Interviewer: The target is a transglutaminase from Betaproteobacteria: MRVSFVARWGDAAMPRFQAWRDFLSSAGAGSDMDKLKRVNEFFNRSIRFVDDAGNWGQNDYWATPLETLGKGQGDCEDYVIAKYYTLALLGVPTDKLRLIYVQARTGAGSGSPTQAHMVLAYYNEPDDEPWVLDNLVGELRLASRRPDLSPVFSFNAKGIFSGAGTQVVAPAVGSGRLSRWEDLLKRVASEGF

The starting minibinder is: QKFSESEWWKFSDKLLNFFFRIKENEKYRKRFGVKPDDDLEEFPKLIKKYTYEELKKMIEEVQ

Designer: Every structure and outcome here is a computed prediction, plausible but untested by experiment.

Interviewer: Suppose Glu41Asp is present, in the binder's third helix. Does it become a poorer binder?

Designer: Yes, a poorer one is predicted, with no reliable placement on the target. Glu41 rests against the target's Trp62, hydrogen-bonds to the backbone from Ser179 to Trp181 and forms a salt bridge with Arg180. Aspartate keeps the charge but may be too short for these partners.

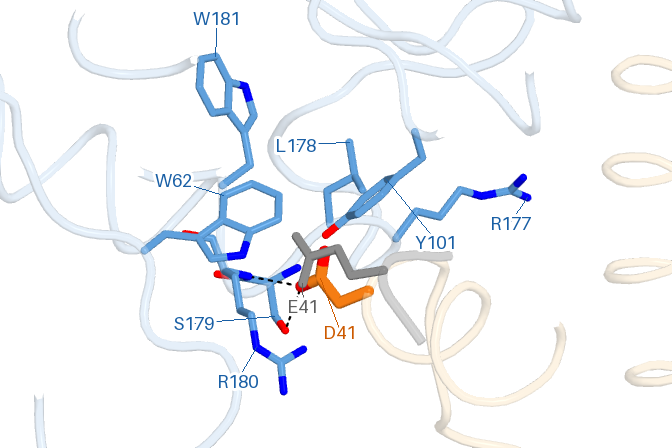
Glu41Asp near the target's Trp62 and Arg180, with the old side chain gray, the new one orange and target residues blue. Dashes in these pictures mark polar contacts in a single prediction; the text counts only contacts that most of the models share.

Interviewer: Predict the outcome of Trp9Gln+Lys23Val, both in the first helix, on complex formation.

Designer: It is predicted to be favored, making this the incumbent. Trp9 lies against the target's Ile100 and Pro151, whereas glutamine's amide hydrogen-bonds to the backbone of Ser162, Ala164 and Gly165. The binder shifts, and its Phe3 takes over contact with Ile100 and Pro151. Neither residue at position 23 makes steady contact here, but the credit cannot be divided.

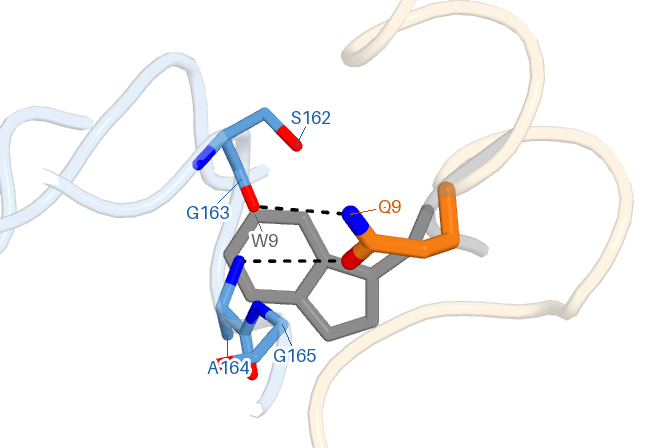
Trp9Gln beside the target's Ser162 to Gly165, with the old binder overlaid on the new pose.

Interviewer: After Leu40Ile+Glu42Ser, in the third helix, does it bind more or less avidly?

Designer: Apparently neither; predicted binding is about unchanged, and the incumbent stays. Isoleucine preserves leucine's hydrophobic contacts with the target's Phe153 and Ile160. Serine gives up a salt bridge to the target's Arg180 but also removes a negative charge near Asp60, effects that may cancel.

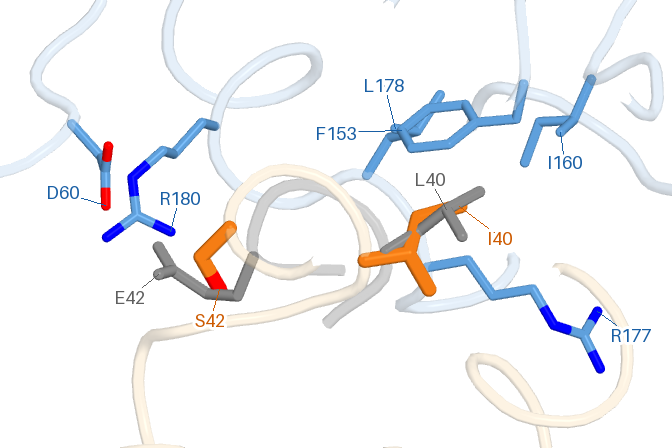
Leu40Ile+Glu42Ser with the target's Asp60, Phe153, Ile160 and Arg180.

Interviewer: Would Lys2Tyr+Leu15Arg, in the opening loop and first helix, be preferred over the incumbent?

Designer: No, the incumbent is predicted to bind far better, and the variant's placement is uncertain. Lys2 only grazes the target's Glu129 and Ala143, and Leu15 its Val152. Arginine may sit badly beside that nonpolar valine, but such light contacts hardly explain the loss.

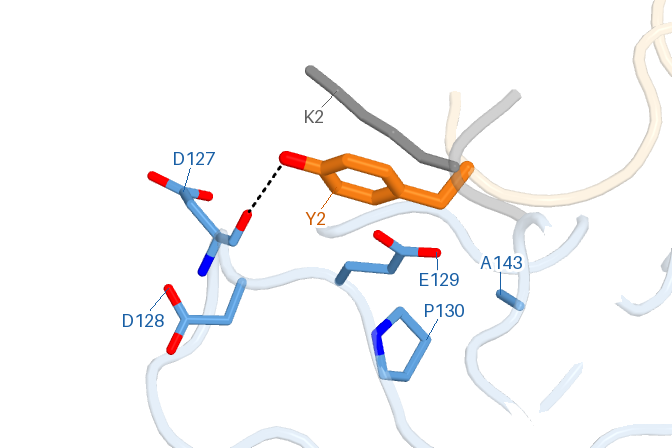
Lys2Tyr near the target's Glu129 and Ala143.

Interviewer: If we make Lys48Leu+Tyr52Asn, in the third and fourth helices, do we lose affinity?

Designer: No, we are predicted to gain it, and both changes are kept. Lys48 touches the target's Gln115, while leucine nestles against Gln103, Thr114, Gln115 and Ala116, suggesting these strand residues suit a branched, nonpolar partner. Position 52 has no steady contact either way, though its contribution is not isolated. The binder's Lys2 also gains a hydrogen bond to the target's Ser150.

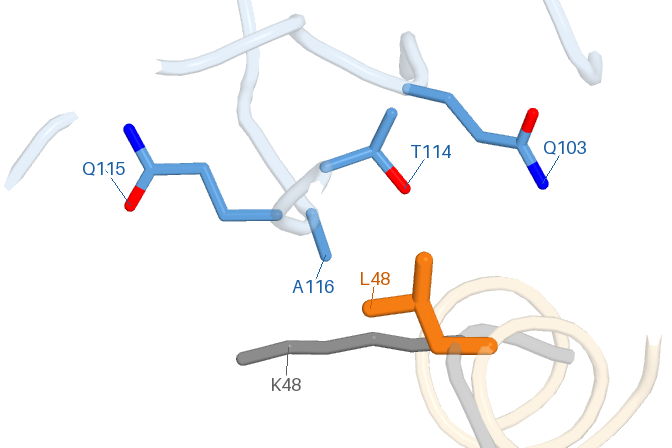
Lys48Leu beside the target's Gln103 and Thr114 to Ala116.

Interviewer: Suppose Gln1Arg is present, at the binder's tip. Does binding suffer?

Designer: Yes, it is predicted to weaken. Gln1 touches the target's Ala143 and Ser144; arginine keeps only Ser144, and the neighboring Lys2 loses its bond to the target's Ser150. The longer, charged side chain may unsettle this loop.

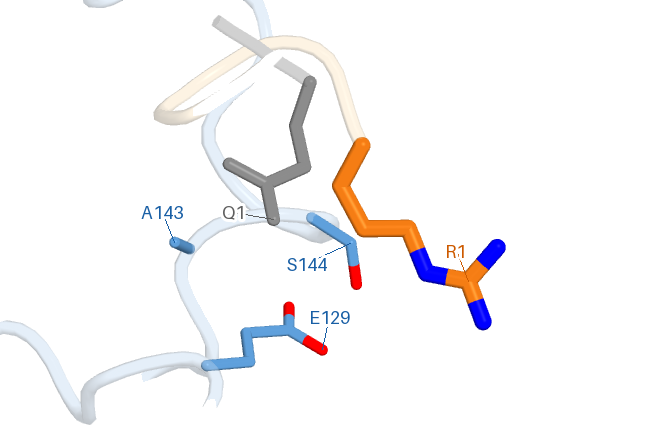
Gln1Arg near the target's Glu129, Ala143 and Ser144.

Interviewer: What do you predict for complex formation with Phe3Leu+Gln9Leu, in the opening loop and first helix?

Designer: It is predicted to be strongly disfavored. Phe3 occupies a hydrophobic patch including the target's Ile100, Val132, Leu149 and Pro151, where the smaller leucine finds no lasting hold. Leu9 only brushes the target's Ser162 and Gly165, its side chain unable to form glutamine's hydrogen bonds. Either loss could be responsible.

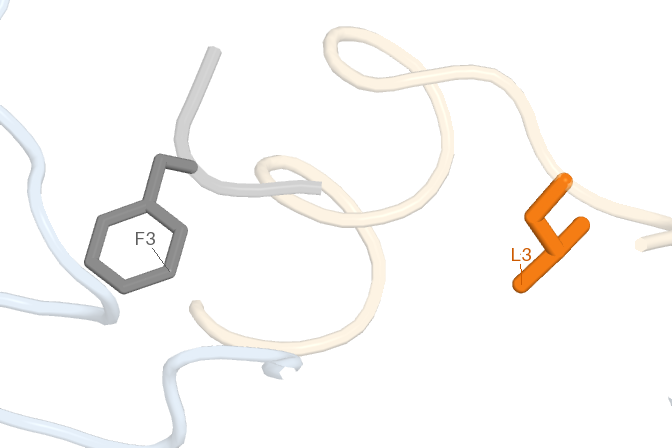
Phe3Leu, with the old binder overlaid on the new pose and no target residue close enough to draw.

Interviewer: After Pro44Val, in the third helix, is binding more or less avid?

Designer: More avid, the predictions suggest, so this becomes the incumbent. Pro44 meets the target's Tyr101 and Phe153; valine keeps both and adds Val152. It probably fills this hydrophobic surface better, and it restores a backbone NH that may steady the helix. The binder's Leu16 also reaches the target's Phe153, while Phe19 and Val23 reach Arg177.

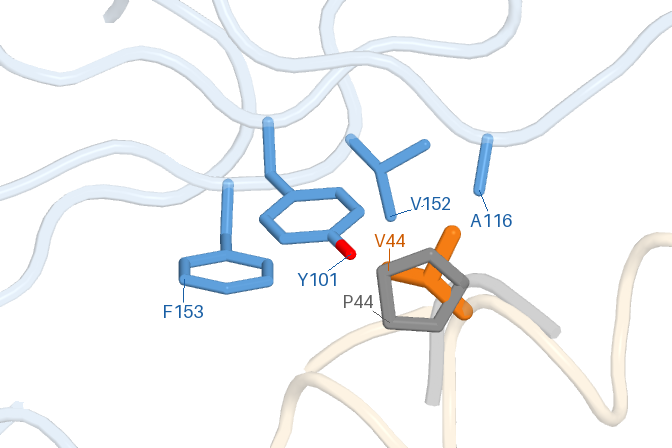
Pro44Val with the target's Tyr101, Ala116, Val152 and Phe153.

Interviewer: Would Glu5Arg+Phe20Tyr, in the opening loop and first helix, be preferred for engaging the target?

Designer: No, neither design is predicted to bind better, so the incumbent remains. Position 5 makes no steady contact with either charge. Phe20 skims the target's Val169, Ala170 and Arg177, and tyrosine leans on Arg177, but its hydroxyl finds no hydrogen-bond partner on the target.

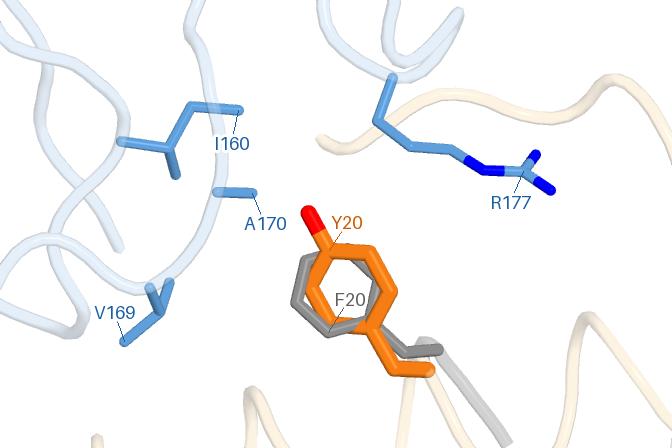
Phe20Tyr near the target's Val169, Ala170 and Arg177.

Interviewer: If we pair that loop change with another in the first helix, Glu5Arg+Asp13Glu, do we lose affinity?

Designer: No, predicted affinity holds, without displacing the incumbent. Arg5 again has no regular partner. Asp13 hydrogen-bonds to the target's Ser162, whereas the longer glutamate simply rests against it, so that bond seems dispensable.

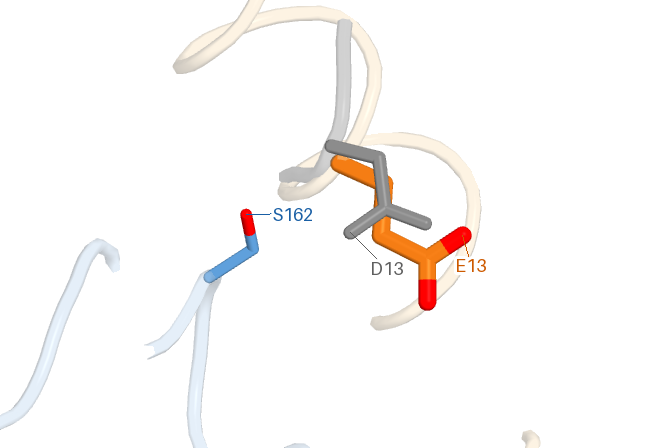
Asp13Glu beside the target's Ser162.

Interviewer: Suppose Phe3Leu+Gln9Trp is present. Is this a poorer binder?

Designer: Yes, far poorer by prediction. Leu3 leaves the hydrophobic patch and makes a backbone hydrogen bond with the target's Asp127 instead. Trp9 loses glutamine's bonds to the target's Ser162 and Gly165 and gains no stable contact. Large nonpolar side chains evidently need not find the nearby hydrophobic surface.

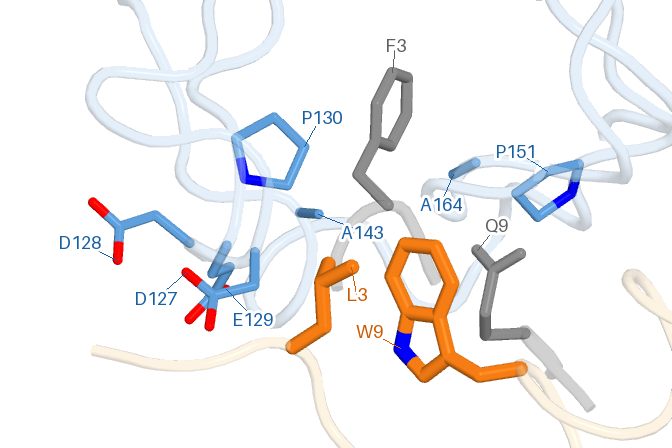
Phe3Leu+Gln9Trp with the target's Asp127, Pro151 and Ala164, the old binder overlaid on the new pose.

Interviewer: Predict how Gln9Trp+Leu48Lys, restoring the starting residues there, affects complex formation.

Designer: It is predicted to be heavily disfavored. The binder shifts as Trp9 returns to the target's Ile100 and Pro151, abandoning glutamine's hydrogen bonds. Lys48 only glances off the strand residues that leucine covers. This supports the glutamine and leucine as a pair without separating their contributions.

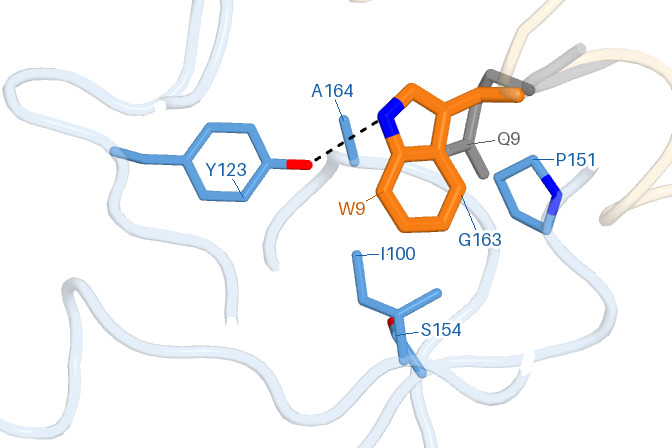
Gln9Trp near the target's Ile100, Tyr123 and Pro151, with the old binder overlaid on the new pose.

Interviewer: After Phe3Leu+Ser12His, the latter in the first helix, does it bind more or less avidly?

Designer: Much less avidly, in the model. Leu3 again misses the hydrophobic patch. Ser12 hydrogen-bonds to the backbone of the target's Gly163, while the bulkier histidine bonds to Pro151's backbone and touches Val152. Every variant with Leu3 fares much worse, which implicates the missing ring, though that change never comes alone.

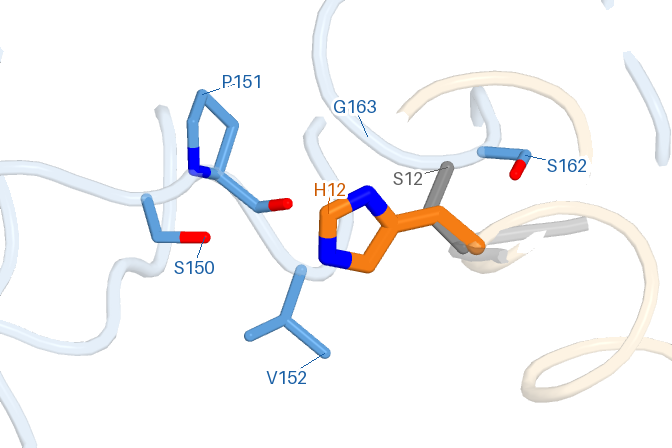
Ser12His among the target's Pro151, Val152, Ser162 and Gly163.

Interviewer: Would Glu5Arg by itself be preferred over the incumbent?

Designer: No, their predicted binding is about equal, and Glu5 stays. Neither side chain engages the target steadily, which probably explains why reversing the charge matters so little.

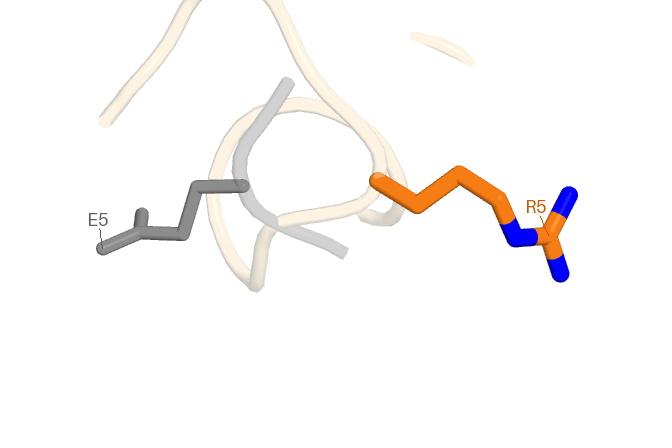
Glu5Arg, with no target residue close enough to draw.

Interviewer: If we make Lys2Glu+Ile47Pro, in the opening loop and third helix, do we lose affinity?

Designer: Yes, predicted affinity falls sharply. Glu2 loses lysine's hydrogen bond to the target's Ser150, and the binder's Phe3 slips off the target's Ile100. Ile47 contacts the target's Val152, while proline touches Gln103 instead and may distort the helix. Either change could do the damage.

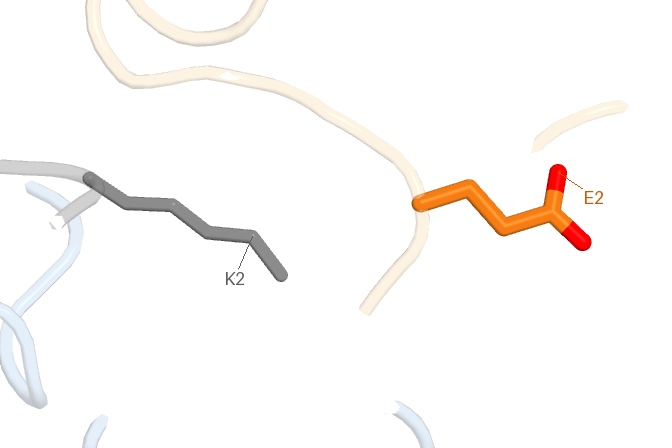
Lys2Glu, with the old binder overlaid on the new pose and no target residue close enough to draw.

Interviewer: Which design comes out best?

Designer: The one carrying Trp9Gln+Lys23Val+Pro44Val+Lys48Leu+Tyr52Asn, predicted to bind far better than the start, with a confidently modelled interface: QKFSESEWQKFSDKLLNFFFRIVENEKYRKRFGVKPDDDLEEFVKLILKYTNEELKKMIEEVQ

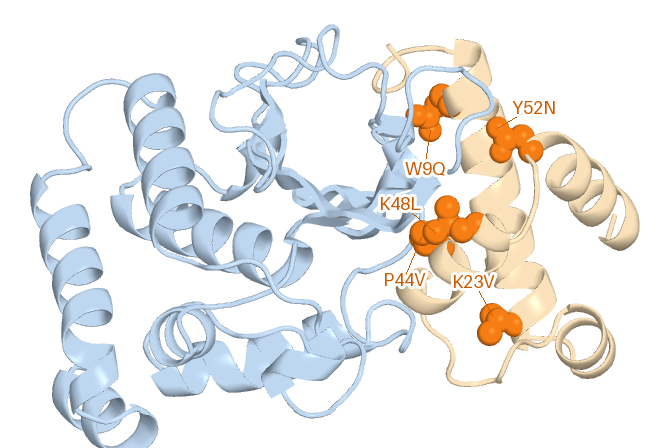
The final complex, with the target pale blue, the binder pale orange and side chains that differ from the start as orange spheres.

Interviewer: What does this target want from a binder?

Designer: The predictions favor an aromatic ring at binder position 3, in the target's patch around Ile100 and Pro151, and glutamine at 9, hydrogen-bonding to the Ser162 to Gly165 stretch. They favor branched hydrophobic side chains along the third helix: leucine or isoleucine at 40 against the target's Phe153 and Ile160, valine at 44 against Tyr101, Val152 and Phe153, and leucine at 48 against Gln103 and Thr114 to Ala116. Position 41 appears to need glutamate's length to reach the target's Trp62 and Arg180. Binder positions 5, 13, 20 and 42 seem to tolerate the changes tried.

The predictions argue against aspartate at 41 and arginine at 1. On the less certain evidence of paired changes, they also discourage leucine at 3, leucine or tryptophan at 9, replacing Lys2, arginine at 15 and proline at 47.